Scientist: The target is a phage XkdN-like protein from Bacillota: MIEKLKLKVPIDINGETVNEIPYDFDVLTAKDKINVGKKFKAAGFTGSVQELDPDYHLFIFAEAVIKADKNITEQDVMRMSMKDTITASSLVRNYFFLDSEEFYRTITSEEESPK

The starting design is a 77-residue minibinder: MEELEEEFMRKLERMSPREREVFRMAGSYLVRNGVGEATFEELYQAARERRDPILEKAARDAEELVRAVERIRRAAQ

This is the structural model for those sequences.
Amino acid sequence: MIEKLKLKVPIDINGETVNEIPYDFDVLTAKDKINVGKKFKAAGFTGSVQELDPDYHLFIFAEAVIKADKNITEQDVMRMSMKDTITASSLVRNYFFLDSEEFYRTITSEEESPK
Amino acid sequence: MEELEEEFMRKLERMSPREREVFRMAGSYLVRNGVGEATFEELYQAARERRDPILEKAARDAEELVRAVERIRRAAQ
């Protein structure tokens, strides 16, 4: 489902000043995750466990934006203010990560096999 | 298990918002990639690389919980 991020600091996209950006997390695939990881490494981010890096989350957000509107580029997304990038990264974490109660339930479930 | 849950929830309440967010990320990583020595070490490695004591604490807290669950399960067998 396409959602909108309302920007606190407007940016220019394709010659227009915009105050919101569309994104869609539902259409992201495993292939998209792999490709974003490659882009992230190519941009110079070499730390282990990419999933824990807020900058990686911003790259995931940018991919969700591109999926929602093919006329928006990754570079357009990277012009967002720091305040708006913090919000965007948080949206990614909230969509894709378990909350802590879910973690607890998962590891205490009798159906869960320890490794 | 009820005592373990109460202790866990109390620990969450004491965490700052930043600590809770990092704990969420660590827990999600463990569930998705398999809870075990290898994934704990990956978290500790990431914490060392980033010099991130909050991530290190999150990994330790998660490992403590997993070990407590294992002890309870073994005692019930």
């Amino acid at each position: 489902m396409i959602e909108k991020l309302k920007l606190k600091v407007p940016i220019d996209i394709n010659g227009e000043t915009v105050n919101e950006i569309p994104y869609d997390f539902d259409v992201l695939t495993a292939k998209d995750k792999i490709n974003v990881g490659k882009k992230f490494k190519a941009a110079g981010f070499t730390g282990s466990v990419q999933e824990l890096d807020p900058d990686y989350h911003l790259f995931i957000f940018a991919e969700a934006v591109i999926k929602a509107d093919k006329n928006i580029t990754e570079q357009d997304v990277m012009r967002m203010s720091m305040k708006d990038t913090i919000t965007a990264s948080s949206l990614v974490r909230n969509y894709f990560f378990l909350d802590s109660e879910e973690f607890y339930r998962t590891i205490t479930s009798e159906e869960e096999s320890p490794k | 298990m009820e005592e373990l849950e109460e202790e866990f929830m109390r620990k969450l309440e004491r965490m700052s918002p930043r600590e809770r967010e990092v704990f969420r990320m660590a827990g999600s990583y463990l569930v998705r990639n398999g809870v075990g020595e290898a994934t704990f070490e990956e978290l500790y490695q990431a914490a060392r690389e980033r010099r991130d004591p909050i991530l290190e604490k999150a990994a330790r807290d998660a490992e403590e919980l997993v070990r407590a669950v294992e002890r309870i399960r073994r005692a019930a067998q």

Where do they meet?

Colleague: The binder's helices cover target residues Ser48 to Leu52 and a longer stretch from Arg93 to Ser109, which includes the aromatic Phe97, Phe103 and Tyr104. None of these binders has been made or tested; all structures and binding effects are predictions.

Scientist: Binder Ser28, in helix 2, rests against target Phe97 and hydrogen-bonds to the Leu98 backbone. If the starting design acquires S28A, which way does binding move?

Colleague: Downward, the prediction says, so the starting design remains our baseline. Alanine only grazes target Phe97 and Asp99, and some helix 1 contacts disappear. Losing the hydroxyl, and with it the hydrogen bond, is the likely cost.

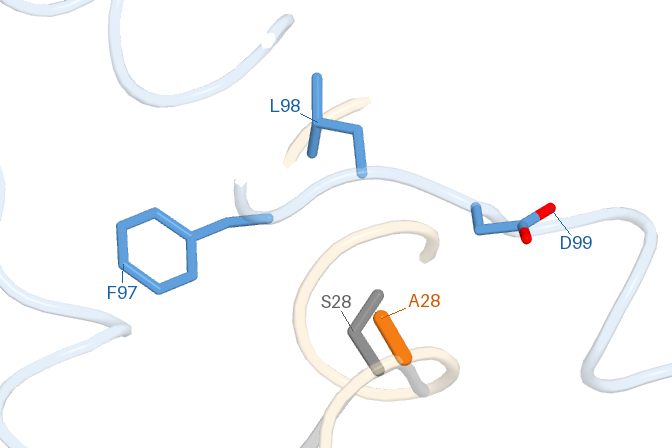
S28A beside target Phe97, Leu98 and Asp99, with the old side chain gray, the new one orange and target residues blue. Dashes in these pictures mark polar contacts in a single prediction; the text goes by what most predictions agree on, which may be fewer bonds.

Scientist: Binder Gly34 sits in a loop with no lasting target contact. Would you expect G34W to loosen the hold?

Colleague: Yes, the predicted hold loosens greatly, and no reliable bound arrangement emerges. Lost contacts at this position can't explain that; perhaps the loop needs glycine's flexibility or lacks room for tryptophan.

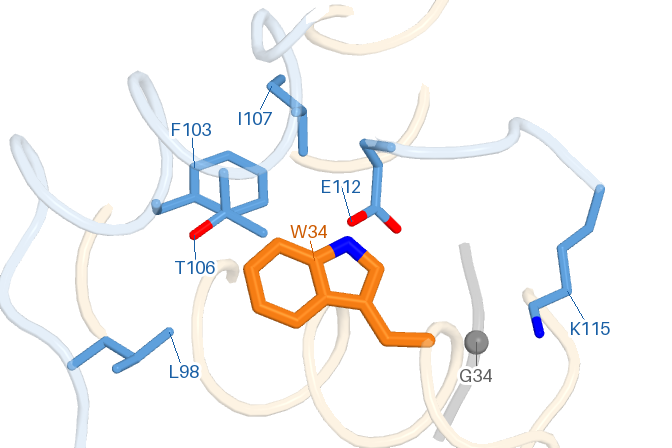
G34W overlaid on the earlier pose, near target Leu98, Phe103, Thr106 and Ile107.

Scientist: Binder Arg32, in helix 2, contacts target Phe97 and hydrogen-bonds to the Phe96 backbone, while binder loop residue Val35 brushes target Ile107. Does R32E+V35Y favour binding or disfavour it?

Colleague: It favours predicted binding, and the pair enters the baseline. Glu32 forms a salt bridge with target Lys33, and Tyr35 lies against target Ile107 and Pro114. Binder Arg24 also gains a salt bridge to target Asp99. Charge pairing and broader packing could both help, but this trial doesn't separate them.

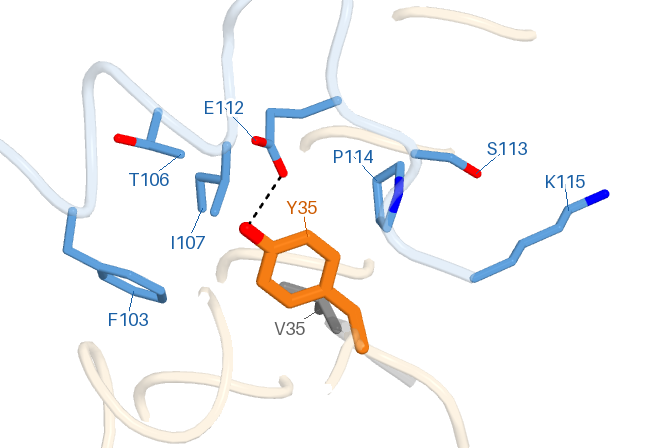
V35Y with target residues including Ile107 and Pro114.

Scientist: Binder Glu49, in helix 3, hydrogen-bonds to target Ser48, and binder Leu55, in helix 4, touches target Leu52. Comment on whether E49A+L55R favours binding.

Colleague: It strongly disfavours binding in the model, which cannot place the binder with confidence. Alanine has no side-chain group for hydrogen bonding, and arginine brings charge to a hydrophobic contact. Either could be responsible.

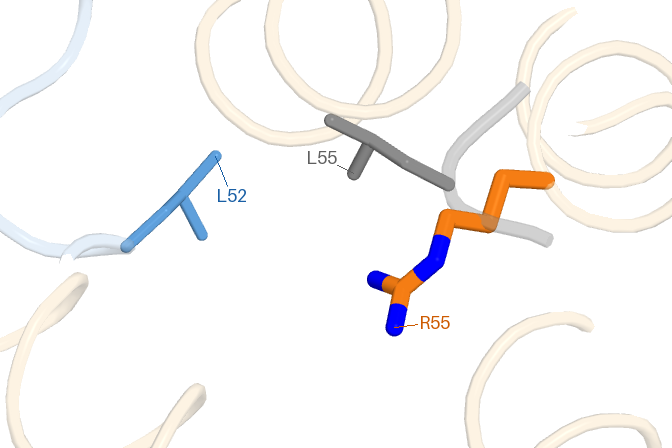
L55R overlaid on the earlier pose, beside target Leu52.

Scientist: Binder Met25, in helix 2, nestles among target Leu52, Arg93 and Phe97. How do you rate M25E?

Colleague: Very harmful, by prediction, with no dependable docking. Although target Arg93 offers an opposite charge, the spot is largely greasy, and stripping water from a carboxylate there probably costs too much.

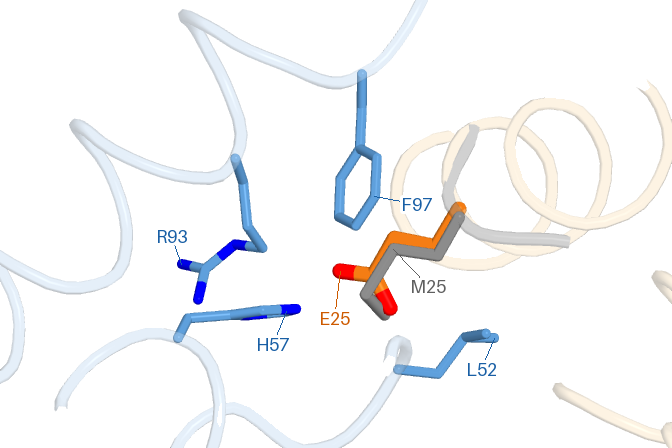
M25E among target Leu52, His57, Arg93 and Phe97.

Scientist: Binder Glu49 bonds to both the backbone and side chain of target Ser48. Is E49T worth synthesizing for tighter binding?

Colleague: No, it is predicted to bind worse. Threonine keeps no stable contact with the target. It can form hydrogen bonds, but is probably too short to reach this loop.

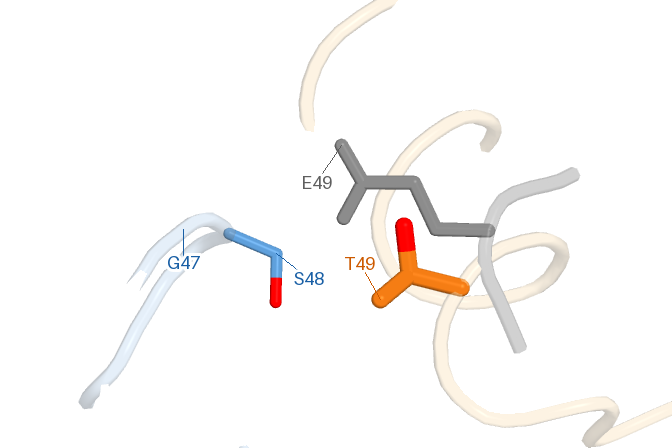
E49T near target Gly47 and Ser48.

Scientist: Binder Phe8, in helix 1, leans on target Ser100 and Tyr104. Suppose the baseline acquires F8V: where does binding go?

Colleague: Sharply downward in the prediction, and the complex becomes uncertain. Valine is still hydrophobic, but presumably cannot fill the space the ring occupies against the target helix.

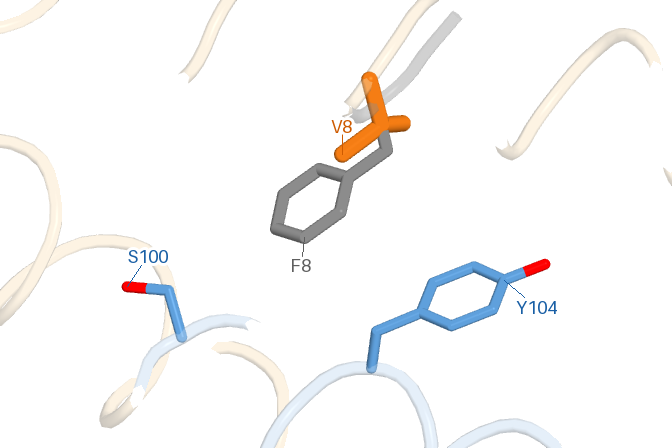
F8V overlaid on the earlier pose, with target Ser100 and Tyr104.

Scientist: In binder helix 2, Gly27 skims target Phe103, and Tyr29 contacts target Val49 and Glu51. Would G27Y+Y29F loosen the hold?

Colleague: Yes, it is expected to loosen severely, leaving no convincing placement. Tyrosine at 27 may collide with target Phe103, since glycine often lets helices approach closely. Removing the hydroxyl at 29 could also contribute.

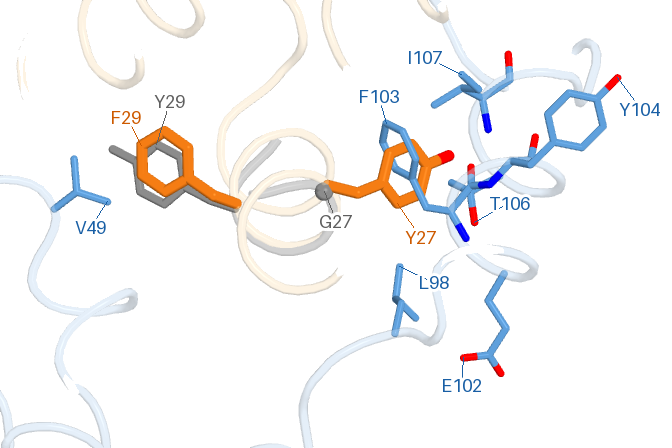
G27Y+Y29F overlaid on the earlier pose, with target residues including Val49 and Phe103.

Scientist: Binder Glu3, in helix 1, has no regular target partner, and binder Met25 touches target Leu52, Arg93 and Phe97. Does E3R+M25L favour binding or disfavour it?

Colleague: It favours it, as computed, and both mutations join the baseline. Leu25 keeps the same partners, while Arg3 finds none. Binder Arg24 trades its salt bridge with target Asp99 for contact with Leu98. Leucine may fill the hydrophobic spot with less flexibility to lose, though the charge change at 3 could matter too.

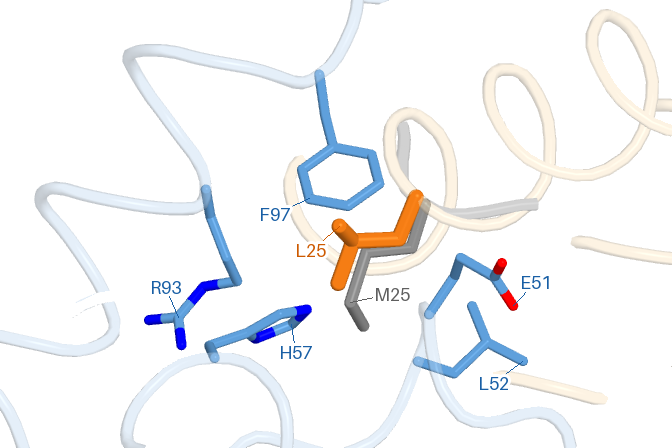
M25L among target Glu51, Leu52, His57, Arg93 and Phe97.

Scientist: Binder Phe8 meets target Ser100 and Tyr104, and binder Glu32 pairs with target Lys33. Tell me whether F8Y+E32Q favours binding.

Colleague: It disfavours predicted binding. Tyr8 stays against target Tyr104 and hydrogen-bonds to the Ser100 backbone, but Gln32 loses the salt bridge and only brushes target Phe96 and Phe97. The lost charge pair may outweigh the new bond, although neither mutation is examined alone.

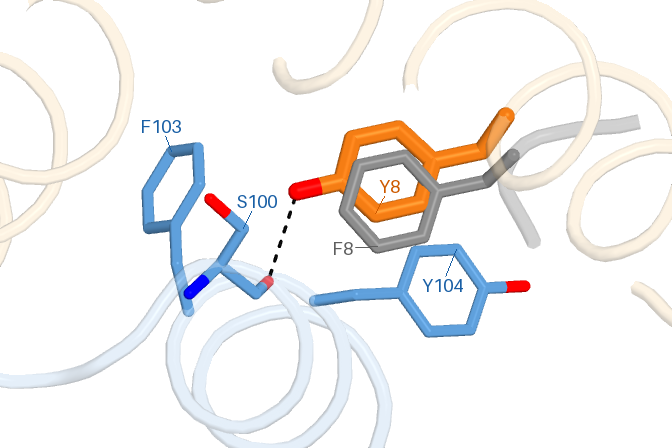
F8Y beside target Ser100, Phe103 and Tyr104.

Scientist: Binder Gly36 is a loop residue without a persistent target contact. Rate G36D for me.

Colleague: Beneficial, according to the prediction, so it is carried forward. Asp36 has no persistent contact either. Elsewhere, binder Leu4 picks up target Tyr104 while binder Leu30 leaves target Phe103. The contacts don't explain the gain; a steadier loop or longer-range attraction to target Lys115 is possible.

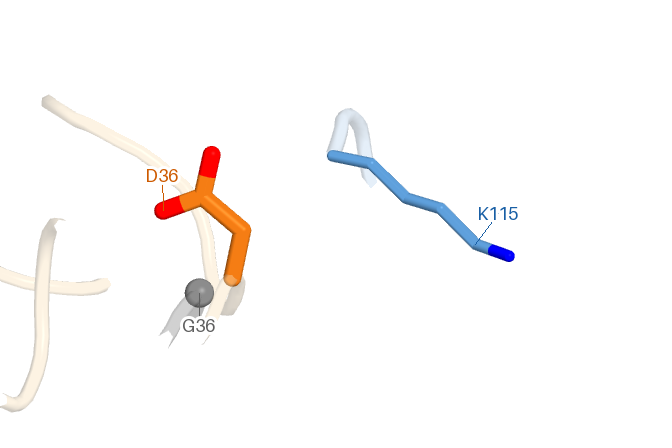
G36D with target Lys115.

Scientist: Binder Arg24, in helix 2, hydrogen-bonds to target Asn94 and the backbones of Arg93 and Leu98. Binder Ser28 also bonds to that Leu98 backbone. Is R24Y+S28V worth making for a tighter hold?

Colleague: No, predicted binding is far worse, with no trustworthy pose. Tyrosine can't reproduce arginine's spread of hydrogen-bond donors, and valine has no hydroxyl, so together they probably dismantle this polar network.

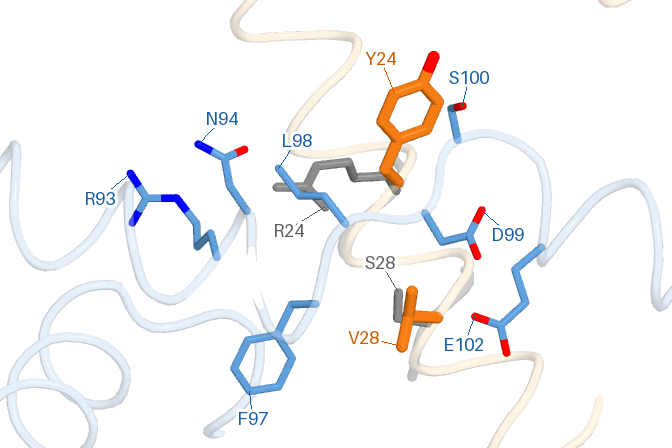
R24Y+S28V with target residues including Arg93, Asn94, Phe97 and Leu98.

Scientist: Binder Val31, in helix 2, fits against target Leu98, Phe103 and Thr106. If the baseline takes on V31I, which direction does binding move?

Colleague: Steeply downward, as modelled. Isoleucine touches the same residues, but binder Arg24 loses its hydrogen bond to the target Leu98 backbone, despite some added packing nearby. The extra carbon may shift a snug interface enough to disturb that bond.

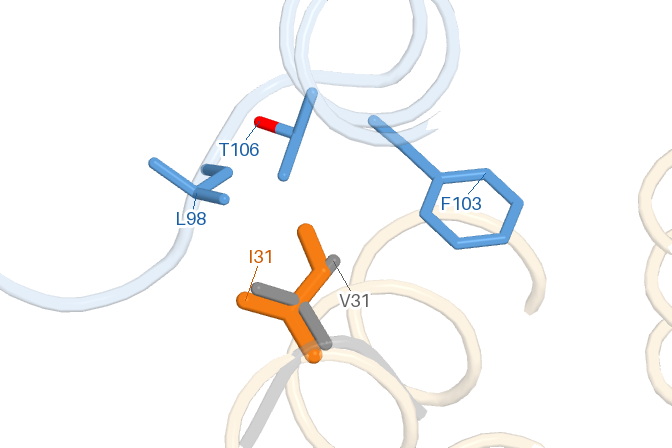
V31I against target Leu98, Phe103 and Thr106.

Scientist: Binder Arg50, in helix 3, hydrogen-bonds to the backbones of target Ser48 and Val49. Do you expect R50I to weaken the grip?

Colleague: Yes, the computed grip is much weaker, and the binder's position is unresolved. An isoleucine side chain cannot donate hydrogen bonds, so an anchor on that target loop is probably lost.

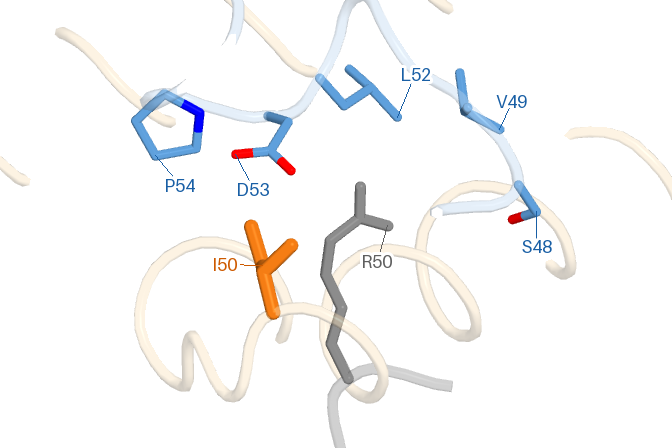
R50I near target Ser48, Val49, Leu52, Asp53 and Pro54.

Scientist: Binder Glu49 bonds to target Ser48, and binder Leu55 meets target Leu52. Does E49K+L55W work for binding or against it?

Colleague: Heavily against it, in the prediction. Trp55 still meets target Leu52, but Lys49 only skims target Thr46, Gly47 and Ser48, and binder Arg50 loses its backbone bonds. Release of that loop is the likely cause, whether through charge reversal or tryptophan's bulk.

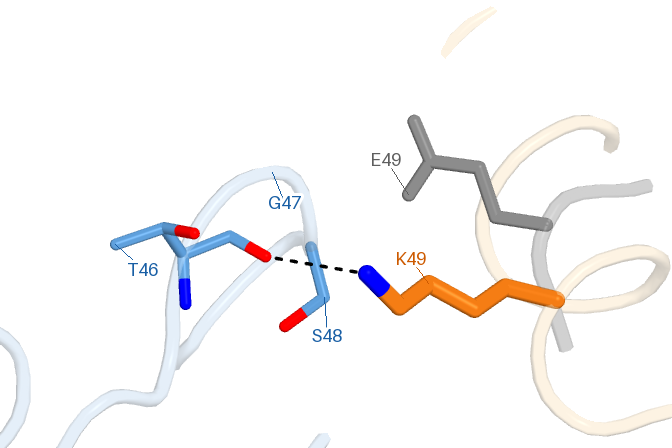
E49K beside target Thr46, Gly47 and Ser48.

Scientist: Binder Arg73, in helix 4, hydrogen-bonds to the backbone of target Ile107. Comment on what R73D does to binding.

Colleague: It greatly disfavours modelled binding. Asp73 holds no steady contact, and binder Leu4 slips off target Tyr104. Aspartate is short and can't replace arginine as a donor; target Glu110, Glu111 and Glu112 may also repel it.

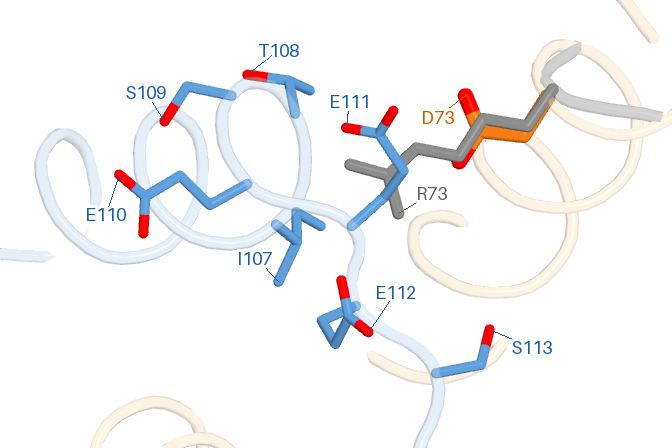
R73D alongside target Ile107 through Ser113.

Scientist: Binder Lys57, also in helix 4, has no consistent contact with the target. How would you rate K57R?

Colleague: Neutral, going by the prediction, so the baseline keeps lysine. Arginine doesn't engage the target either, and preserving a charge away from the interface plausibly changes little.

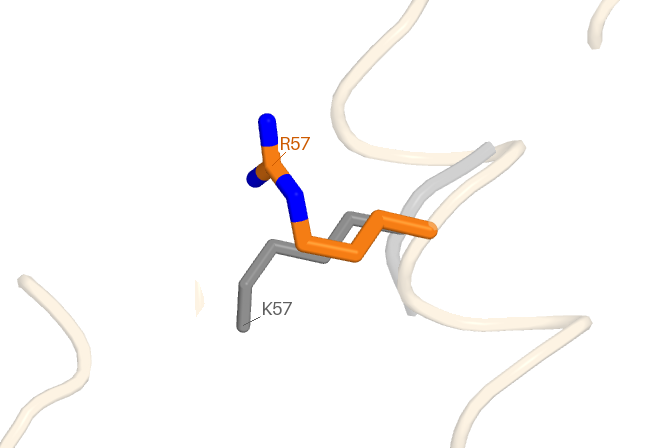
K57R, with no target residue close enough to draw.

Scientist: Binder Glu32 makes the salt bridge to target Lys33. Is E32D worth synthesizing if I want tighter binding?

Colleague: No, it is predicted to bind far worse, and no clear complex emerges. The shorter acid may miss the lysine. Yet designs with arginine or glutamine here dock without that bridge, so something more is probably involved, perhaps aspartate's poor fit in helices.

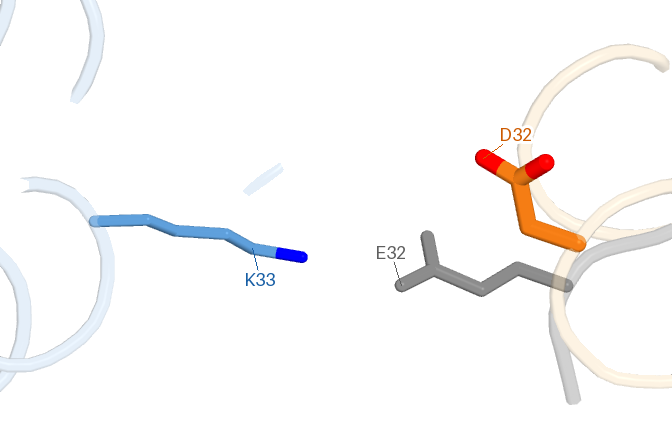
E32D with target Lys33.

Scientist: Which design comes out best overall?

Colleague: The one carrying E3R+M25L+R32E+V35Y+G36D, which is predicted to bind far better than the start and has a confidently modelled interface: MERLEEEFMRKLERMSPREREVFRLAGSYLVENGYDEATFEELYQAARERRDPILEKAARDAEELVRAVERIRRAAQ

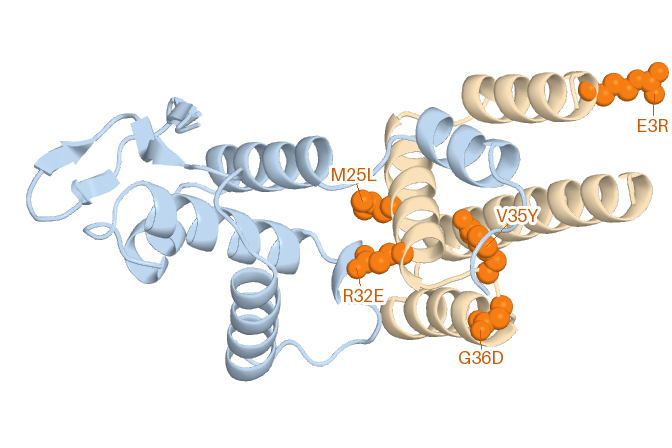
The final complex, with the target pale blue, the binder pale orange and side chains that differ from the start as orange spheres.

Scientist: So what does this target want from a binder?

Colleague: The predictions favour closely fitted hydrophobic side chains: phenylalanine at binder position 8 against target Tyr104, leucine or methionine at 25 by target Leu52 and Phe97, and valine at 31 against target Leu98, Phe103 and Thr106.

Around these, they favour polar groups that reach the target's backbone, namely binder Arg24, Ser28, Glu49, Arg50 and Arg73. Binder Glu32, facing target Lys33, and Tyr35, against target Ile107, are favoured as a pair. Binder Arg3 and Leu25 likewise share their credit, while Asp36 helps alone without a direct contact.

They argue against an acid at binder position 25, shorter side chains at 8, 32 or 49, and removing the donors at 28, 50 or 73. Extra bulk is disfavoured at 31 and 34, and possibly 27. Even a change of one carbon can carry a large predicted cost at this interface.